The target is the beta subunit of an aromatic-ring-hydroxylating dioxygenase from Alphaproteobacteria. Its binding site spans a helix, neighbouring strands and loops, mixing hydrophobic side chains with charged ones. The binder is a nanobody, numbered sequentially along its chain. All structures and effects on binding here are computed, not measured.

Target sequence: MTQKITLEEAAALLWQEADLLDHREYDAWLNLWSDDGIYVVPIEKGVEDFANRLNYAYDDGEMRRMRVARLKSSYSMSAIAAADTIRTVSRFVVTGERSNEIDIRAAQILVEYRRDKTRPIAANVDVTVRRTENGLKLVKKVIWLAHSEEAVSGVGYLL

Starting nanobody: QVQLVESGGGLVQAGGSLRLSCAASGRTNSTDAIGWFRQAQGKEREFVATIKIIGGSTYYTNSVKGRFTISRDDATNTVYLQMNSLKPEDTAIYYCAAQMFFLNVRYDDPDDYDYWGQGTQVTVSS

Predicted starting complex, target first:
């Protein structure tokens, strides 16, 4: 029988993800994902028909790998270095459960530091986590940016 | 993941016109911009024009301003390049290219475009 995923286990995975991203451990971040996982940054608030809407990101595994490859190239080769980021993930709420998956909602507050300026990036995050033979994996992460419908630009990092 | 197919190239006399089409398909719903580059024989690929999907802003290289117009049909996910007052210097293979959101900063640099079509030949005779 498959053990249910606890909220504490799911929260620990999201904290691990945040730590990896803020330390630019992109290959380790890719390994947190299931092959069928979907990374989404919607533009239109409250609309979950992502396949039929324009999004800032709507990535399958291949697209996630492409983003990582681009970030590694841009960071290492650019005088315009990628921004430093520090994020917190908190306020975890279970929104759904299945035998091998849990859905949670959380708050993500990211501070970007670039060229002597800081910029807060606030989002609500919807995440699905799956228990697999290889441990817990991300299956879906939807980053609902507070300012998604304003012309968002300059995001050269993963959310 | 994004497929781009150009059409509309051909042979035309100087002063003539052509309209290029770029049909985009696949996972196109994170595309920030679609544009055109060209490559003349023995030369590097150069920027021609691009259109932003949000807002519809357009950008052109100086040598084509006033002669070329880029436009987009949302219903068919197709981008057009209307080329008027063609000159022999416009002879090149024309490539359609797409930028994805959050990966790219420069609309006029081919290294910042993630997907490319196979190209269509435009030849302008004198």
């Amino acid at each position: 029988m498959t053990q249910k995923i606890t909220l504490e286990e799911a929260a620990a995975l999201l904290w691990q993800e945040a730590d990896l991203l803020d330390h630019r451990e992109y290959d380790a971040w890719l390994n947190l994902w299931s092959d069928d996982g979907i990374y989404v940054v919607p533009i239109e608030k409250g609309v979950e028909d992502f396949a039929n809407r324009l999004n800032y990101a709507y990535d399958d595994g291949e697209m996630r790998r492409m983003r990582v490859a681009r970030l590694k190239s841009s960071y290492s080769m650019s005088a315009i270095a990628a921004a430093d980021t520090i994020r917190t993930v908190s306020r975890f709420v279970v929104t759904g459960e299945r035998s091998n998956e849990i859905d949670i909602r959380a708050a993500q507050i990211l501070v970007e530091y670039r060229r002597d300026k800081t910029r807060p990036i606030a989002a609500n995050v919807d995440v699905t986590v799956r228990r697999t033979e290889n441990g817990l994996k991300l299956v879906k992460k939807v980053i609902w940016l507070a300012h998604s419908e304003e012309a968002v630009s300059g995001v050269g990092y993963l959310l | 993941q994004v497929q781009l197919v150009e059409s509309g190239g051909g042979l035309v006399q100087a002063g003539g016109s052509l309209r290029l089409s770029c049909a985009a398909s696949g996972r196109t719903n994170s595309t920030d911009a679609i544009g055109w580059f060209r490559q003349a024989q023995g030369k590097e690929r150069e920027f021609v024009a691009t259109i932003k999907i949000i807002g519809g802003s357009t950008y052109y290289t100086n040598s084509v301003k006033g002669r070329f117009t880029i436009s987009r049909d949302d219903a068919t996910n197709t981008v057009y390049l209307q080329m008027n007052s063609l000159k022999p210097e416009d002879t090149a293979i024309y490539y359609c290219a797409a930028q994805m959101f959050f990966l790219n900063v420069r609309y006029d640099d081919p290294d910042d475009y993630d997907y490319w079509g196979q190209g269509t030949q435009v030849t302008v005779s004198s």

Every change is made in the binder, starting from the best design so far, and each mutant is compared with that design.

What do asparagine 29 to phenylalanine and lysine 52 to arginine do to binding? It is predicted to weaken. In CDR1, Asn29 hydrogen-bonds to the backbone of the target's Phe50, Ala51 and Arg53, which phenylalanine's ring cannot do. Binder Lys52 has no lasting contact. Losing those bonds is a plausible cause, but the mutant has no reliable pose to confirm it.

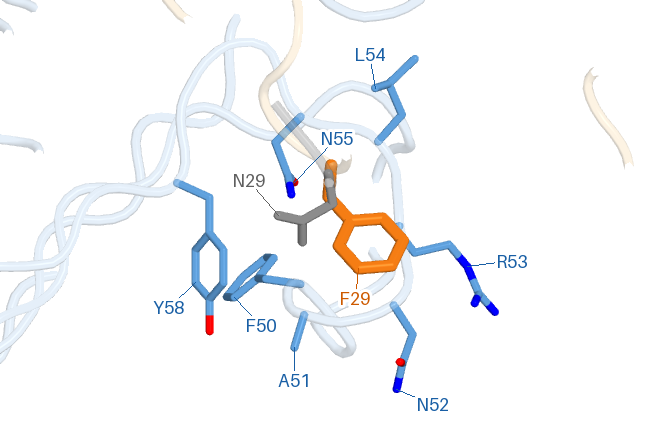
Asparagine 29 to phenylalanine near target Phe50, Ala51 and Arg53, with the old side chain gray, the new orange and target residues blue. Throughout, dashed lines are the polar contacts of just the one model drawn; the description keeps to bonds found in a majority of the models.

Does binding get worse or better with asparagine 104 to tryptophan? Worse, the prediction says. This CDR3 asparagine hydrogen-bonds to target Arg70. The mutant cannot be placed with confidence, perhaps because the bulky ring does not fit where the small amide does.

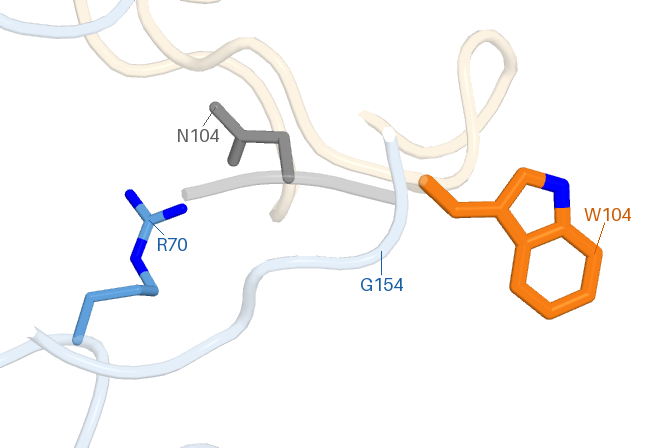
Asparagine 104 to tryptophan, overlaid on the earlier pose, near target Arg70 and Gly154.

True or false: arginine 27 to lysine with valine 105 to glycine changes binding very little? False; predicted binding improves, and both changes are kept. Binder Lys27 retains the salt bridge to target Asp60 but gives up arginine's contacts with Tyr58. Position 105 has no steady contact either way, yet nearby Phe102 gains target Leu159, and Asn104 trades Arg70 for Gly156. Glycine's flexibility may let CDR3 settle differently.

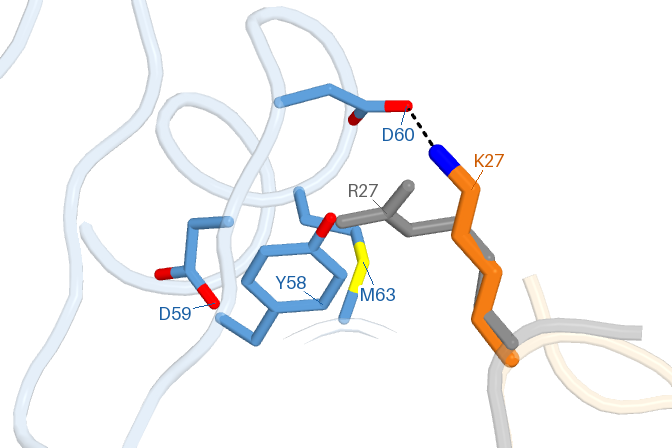
Arginine 27 to lysine near target Tyr58 and Asp60.

Would phenylalanine 101 to alanine with aspartate 111 to asparagine disrupt binding? Yes, it is expected to weaken. The CDR3 ring lies against target Leu54, Asn55 and Tyr56. Alanine keeps the backbone hydrogen bond to Arg67 but reaches only Tyr56 of those three. Binder position 111 just grazes target Arg70 in both forms, so lost packing seems the likelier cause.

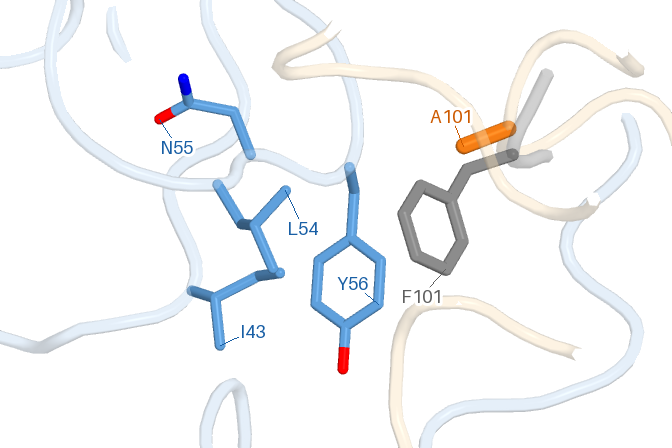
Phenylalanine 101 to alanine near target Leu54, Asn55 and Tyr56.

What follows from lysine 27 to arginine with arginine 106 to lysine? Predicted binding is about the same, and neither change is kept. Binder Arg27 exchanges the salt bridge for a hydrogen bond to target Tyr58's backbone and packing on Tyr58, Asp60 and Met63. Position 106 stays out of steady contact. Either positive residue appears acceptable at 27.

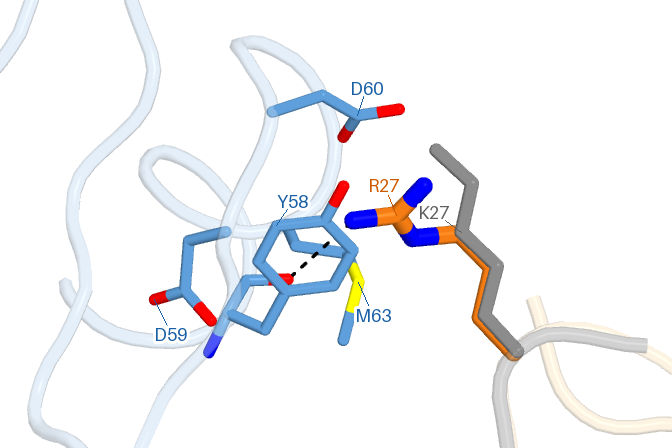
Lysine 27 to arginine near target Tyr58, Asp60 and Met63.

Is binding worse or better with leucine 103 to tryptophan? Most likely worse, by the prediction. This CDR3 leucine rests on the target helix at Arg67, Arg70 and Leu71. Tryptophan instead lies against Val41, Tyr56, Val152 and their neighbours, while binder Phe101 and Phe102 lose some packing. The large ring seems to displace the loop's other hydrophobic residues.

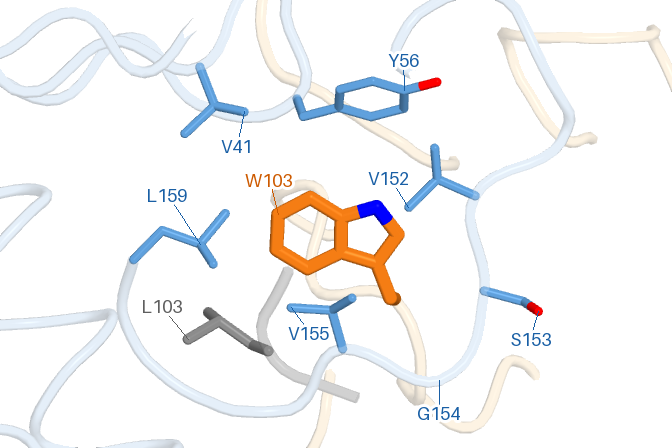
Leucine 103 to tryptophan, with the old binder overlaid on the new pose, near target Val41, Tyr56 and Val152.

True or false: isoleucine 54 to leucine makes little difference? False; modelled binding improves, and the change is carried forward. This CDR2 residue still packs on the target's own Leu54 and now also reaches Ala151, probably because leucine branches farther from the backbone. Binder Leu103 and Asn104 also gain backbone hydrogen bonds with target Val155.

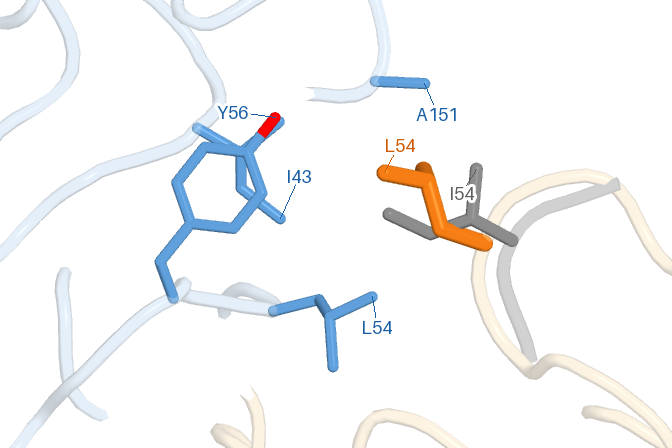
Isoleucine 54 to leucine near target Leu54 and Ala151.

Would asparagine 29 to isoleucine with phenylalanine 101 to leucine disrupt binding? Yes, severely, in the prediction. No dependable pose emerges. Isoleucine lacks the amide that Asn29 offers the target backbone, and leucine has less surface than Phe101 to cover target Ile43, Leu54 and Tyr56. Either could be responsible.

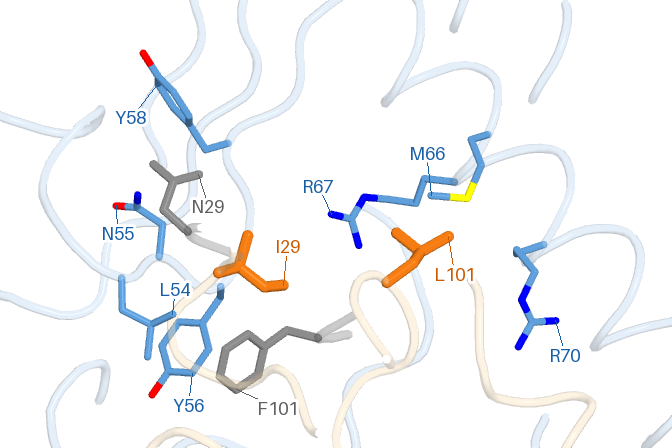
Phenylalanine 101 to leucine and asparagine 29 to isoleucine, overlaid on the earlier pose, near target Leu54, Tyr56 and Tyr58.

What consequence do asparagine 104 to valine and aspartate 111 to proline have? Computed binding becomes much weaker. Binder Asn104 now hydrogen-bonds to the backbone of target Ala81 and Val155; valine loses both bonds and only brushes Arg70. Position 111 makes little contact before or after, though proline could restrict the shape of CDR3.

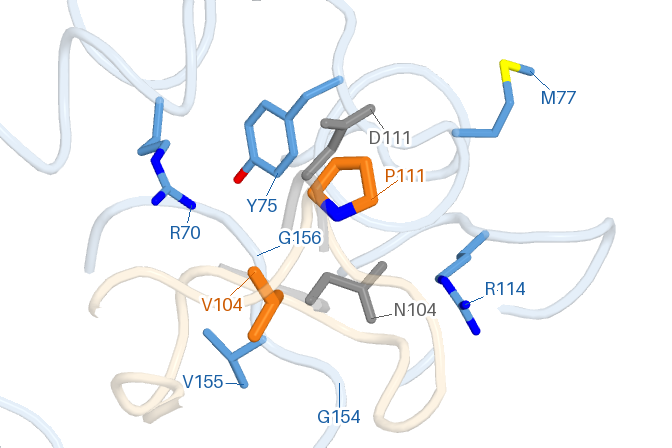
Asparagine 104 to valine and aspartate 111 to proline near target Arg70, Met77 and Val155.

Does binding get worse or better with serine 30 to threonine and leucine 103 to tyrosine? It is expected to get worse. Binder Thr30 adds target Asn55 and Tyr58 to serine's contact with Ala57. Tyr103 keeps Arg67 and Arg70 but loses Leu71, and both CDR3 backbone bonds to target Val155 disappear. Those losses may outweigh the extra packing.

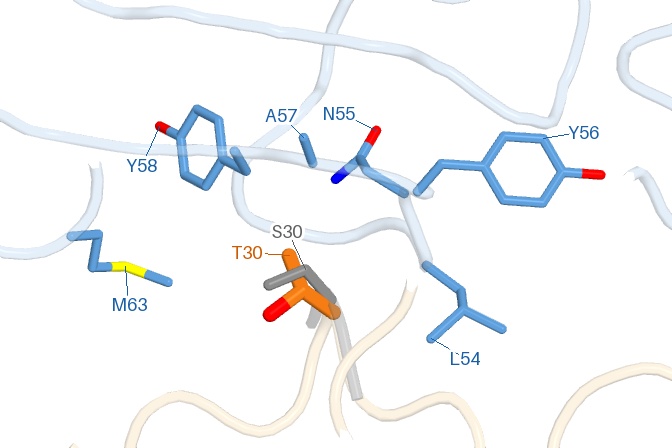
Serine 30 to threonine near target Asn55, Ala57 and Tyr58.

True or false: phenylalanine 102 to tyrosine with tyrosine 115 to isoleucine barely affects binding? False; predicted binding deteriorates sharply, leaving no trustworthy pose. Binder Phe102 sits among target Val41, Tyr56, Leu145, Val152, Val155 and Leu159, a greasy pocket where a hydroxyl might find no partner. Replacing Tyr115 also removes a ring from target Met66, so the cause is uncertain.

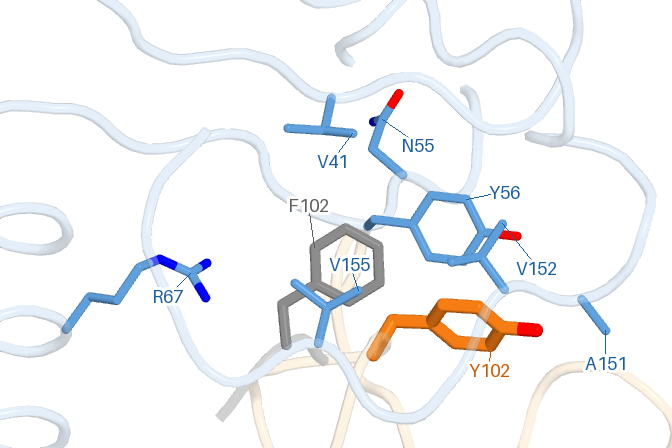
Phenylalanine 102 to tyrosine, overlaid on the earlier pose, near target Val41, Tyr56, Val152 and Val155.

Would leucine 103 to tryptophan with aspartate 114 to leucine disrupt binding? No, it enhances predicted binding, and both changes stay. This time Trp103 lies along target Met63, Met66, Arg67 and Arg70, with a backbone hydrogen bond to Arg70. Binder Leu114 gives up aspartate's salt bridge to Arg70 and packs on both methionines. Since tryptophan alone fared worse, Leu114 may help it settle on the helix, although binder position 54 has also changed since then.

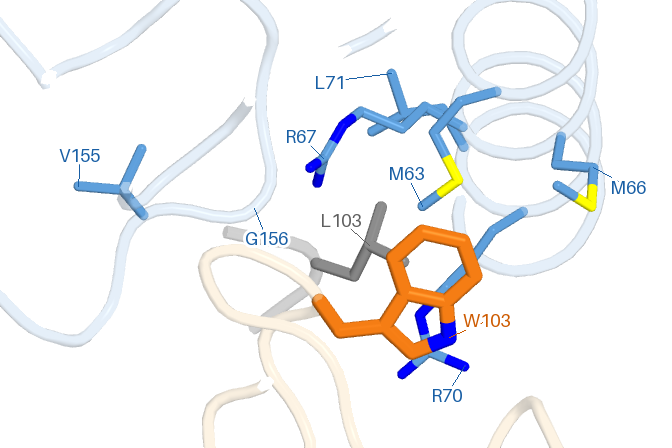
Leucine 103 to tryptophan near target Met63, Met66, Arg67 and Arg70.

What do serine 30 to glycine and tyrosine 115 to aspartate do to binding? It is predicted to become far weaker. Binder Ser30 touches target Ala57, while Tyr115 now only skims Met63 and Met66. These modest contacts explain little, and the mutant's pose is uncertain. Glycine might loosen CDR1, or a charge might be unwelcome near the methionines.

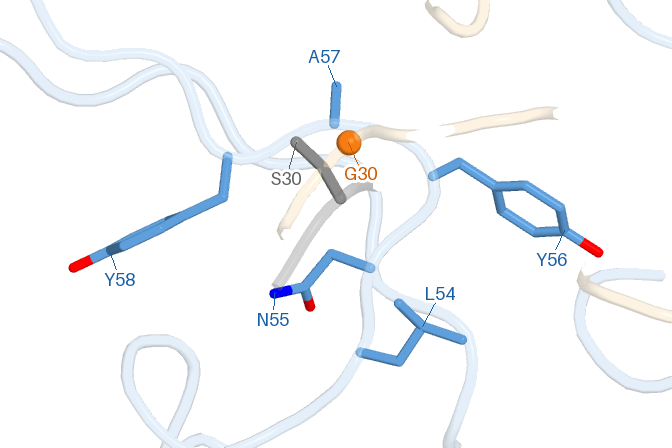
Serine 30 to glycine near target Ala57 and Tyr58.

Is binding worse or better with phenylalanine 102 to leucine and asparagine 104 to threonine? Worse, as modelled. Binder Leu102 retains target Val41, Tyr56 and Val155 but misses Val152. Thr104 still touches target Gly156 and adds a backbone hydrogen bond to Arg70. A less well filled pocket is one possible explanation.

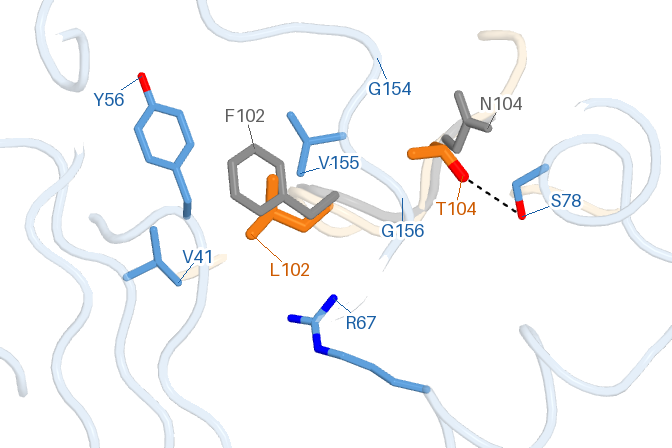
Phenylalanine 102 to leucine and asparagine 104 to threonine near target Val41, Tyr56, Val155 and Gly156.

True or false: serine 30 to glycine with phenylalanine 101 to isoleucine has little effect? False; expected binding falls steeply, with no convincing pose. Glycine removes the side chain beside target Ala57, and isoleucine replaces the flat ring against target Ile43, Leu54 and Tyr56. Both positions have featured in earlier setbacks, so neither can be singled out.

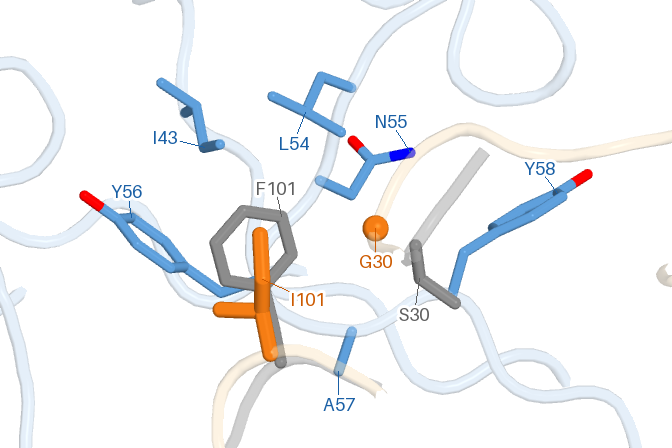
Phenylalanine 101 to isoleucine and serine 30 to glycine near target Ile43, Leu54, Tyr56 and Ala57.

Would threonine 31 to leucine with phenylalanine 101 to tyrosine disrupt binding? Yes, the predicted loss is large. Binder position 31 hardly meets target Leu54 in either form, and Tyr101 keeps phenylalanine's contacts while adding Asn55. Some packing by binder Asn29, Ser30 and Trp103 is lost, but the contacts do not account for so large a drop.

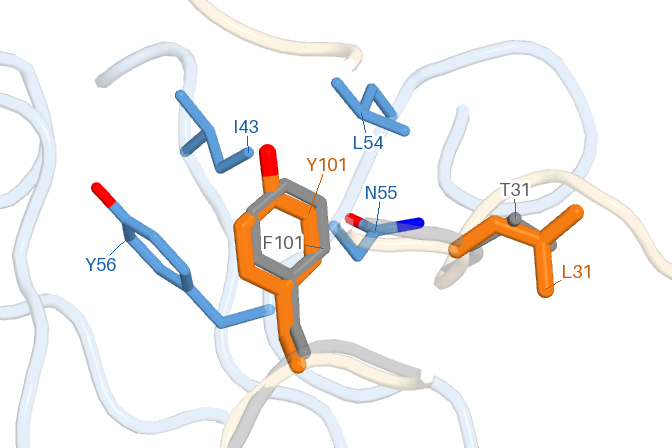
Phenylalanine 101 to tyrosine and threonine 31 to leucine near target Ile43, Leu54, Asn55 and Tyr56.

The best design overall carries Lys27, Leu54, Gly105, Trp103 and Leu114. It is predicted to bind far better than the start, with a confidently modelled interface.

Final nanobody: QVQLVESGGGLVQAGGSLRLSCAASGKTNSTDAIGWFRQAQGKEREFVATIKILGGSTYYTNSVKGRFTISRDDATNTVYLQMNSLKPEDTAIYYCAAQMFFWNGRYDDPDDYLYWGQGTQVTVSS

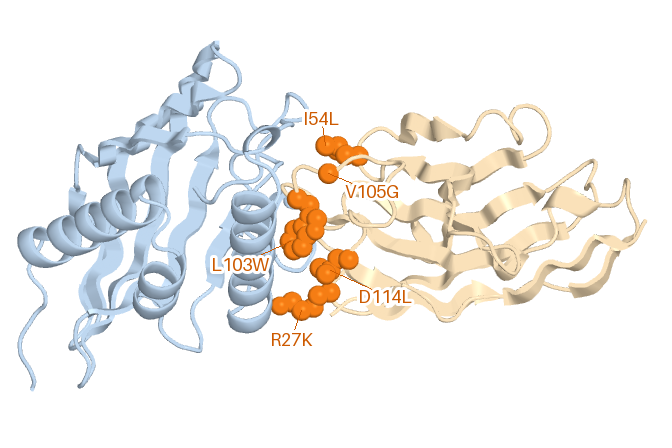
The final complex, with the target pale blue, the binder pale orange and side chains that differ from the start as orange spheres.

For this target, the predictions favor a hydrophobic CDR3 core: binder Phe101 against target Ile43, Leu54 and Tyr56, Phe102 among Val41, Tyr56, Val152 and Val155, and Trp103 together with Leu114 over the helix methionines. They also favor leucine at binder position 54 against the target's Leu54. Around that core, they favor a positive residue at binder 27 near target Asp60, Asn29 to bond with the target's loop backbone, and keeping Ser30, Asn104 and Gly105.

They argue against hydrophobic replacements for binder Asn29 or Asn104, glycine at 30, smaller or hydroxyl-bearing residues at 101 and 102, replacing Tyr115, and a large ring at 103 without leucine at 114. Most of these lessons come from paired changes, so they are firmer for the combinations than for any single residue.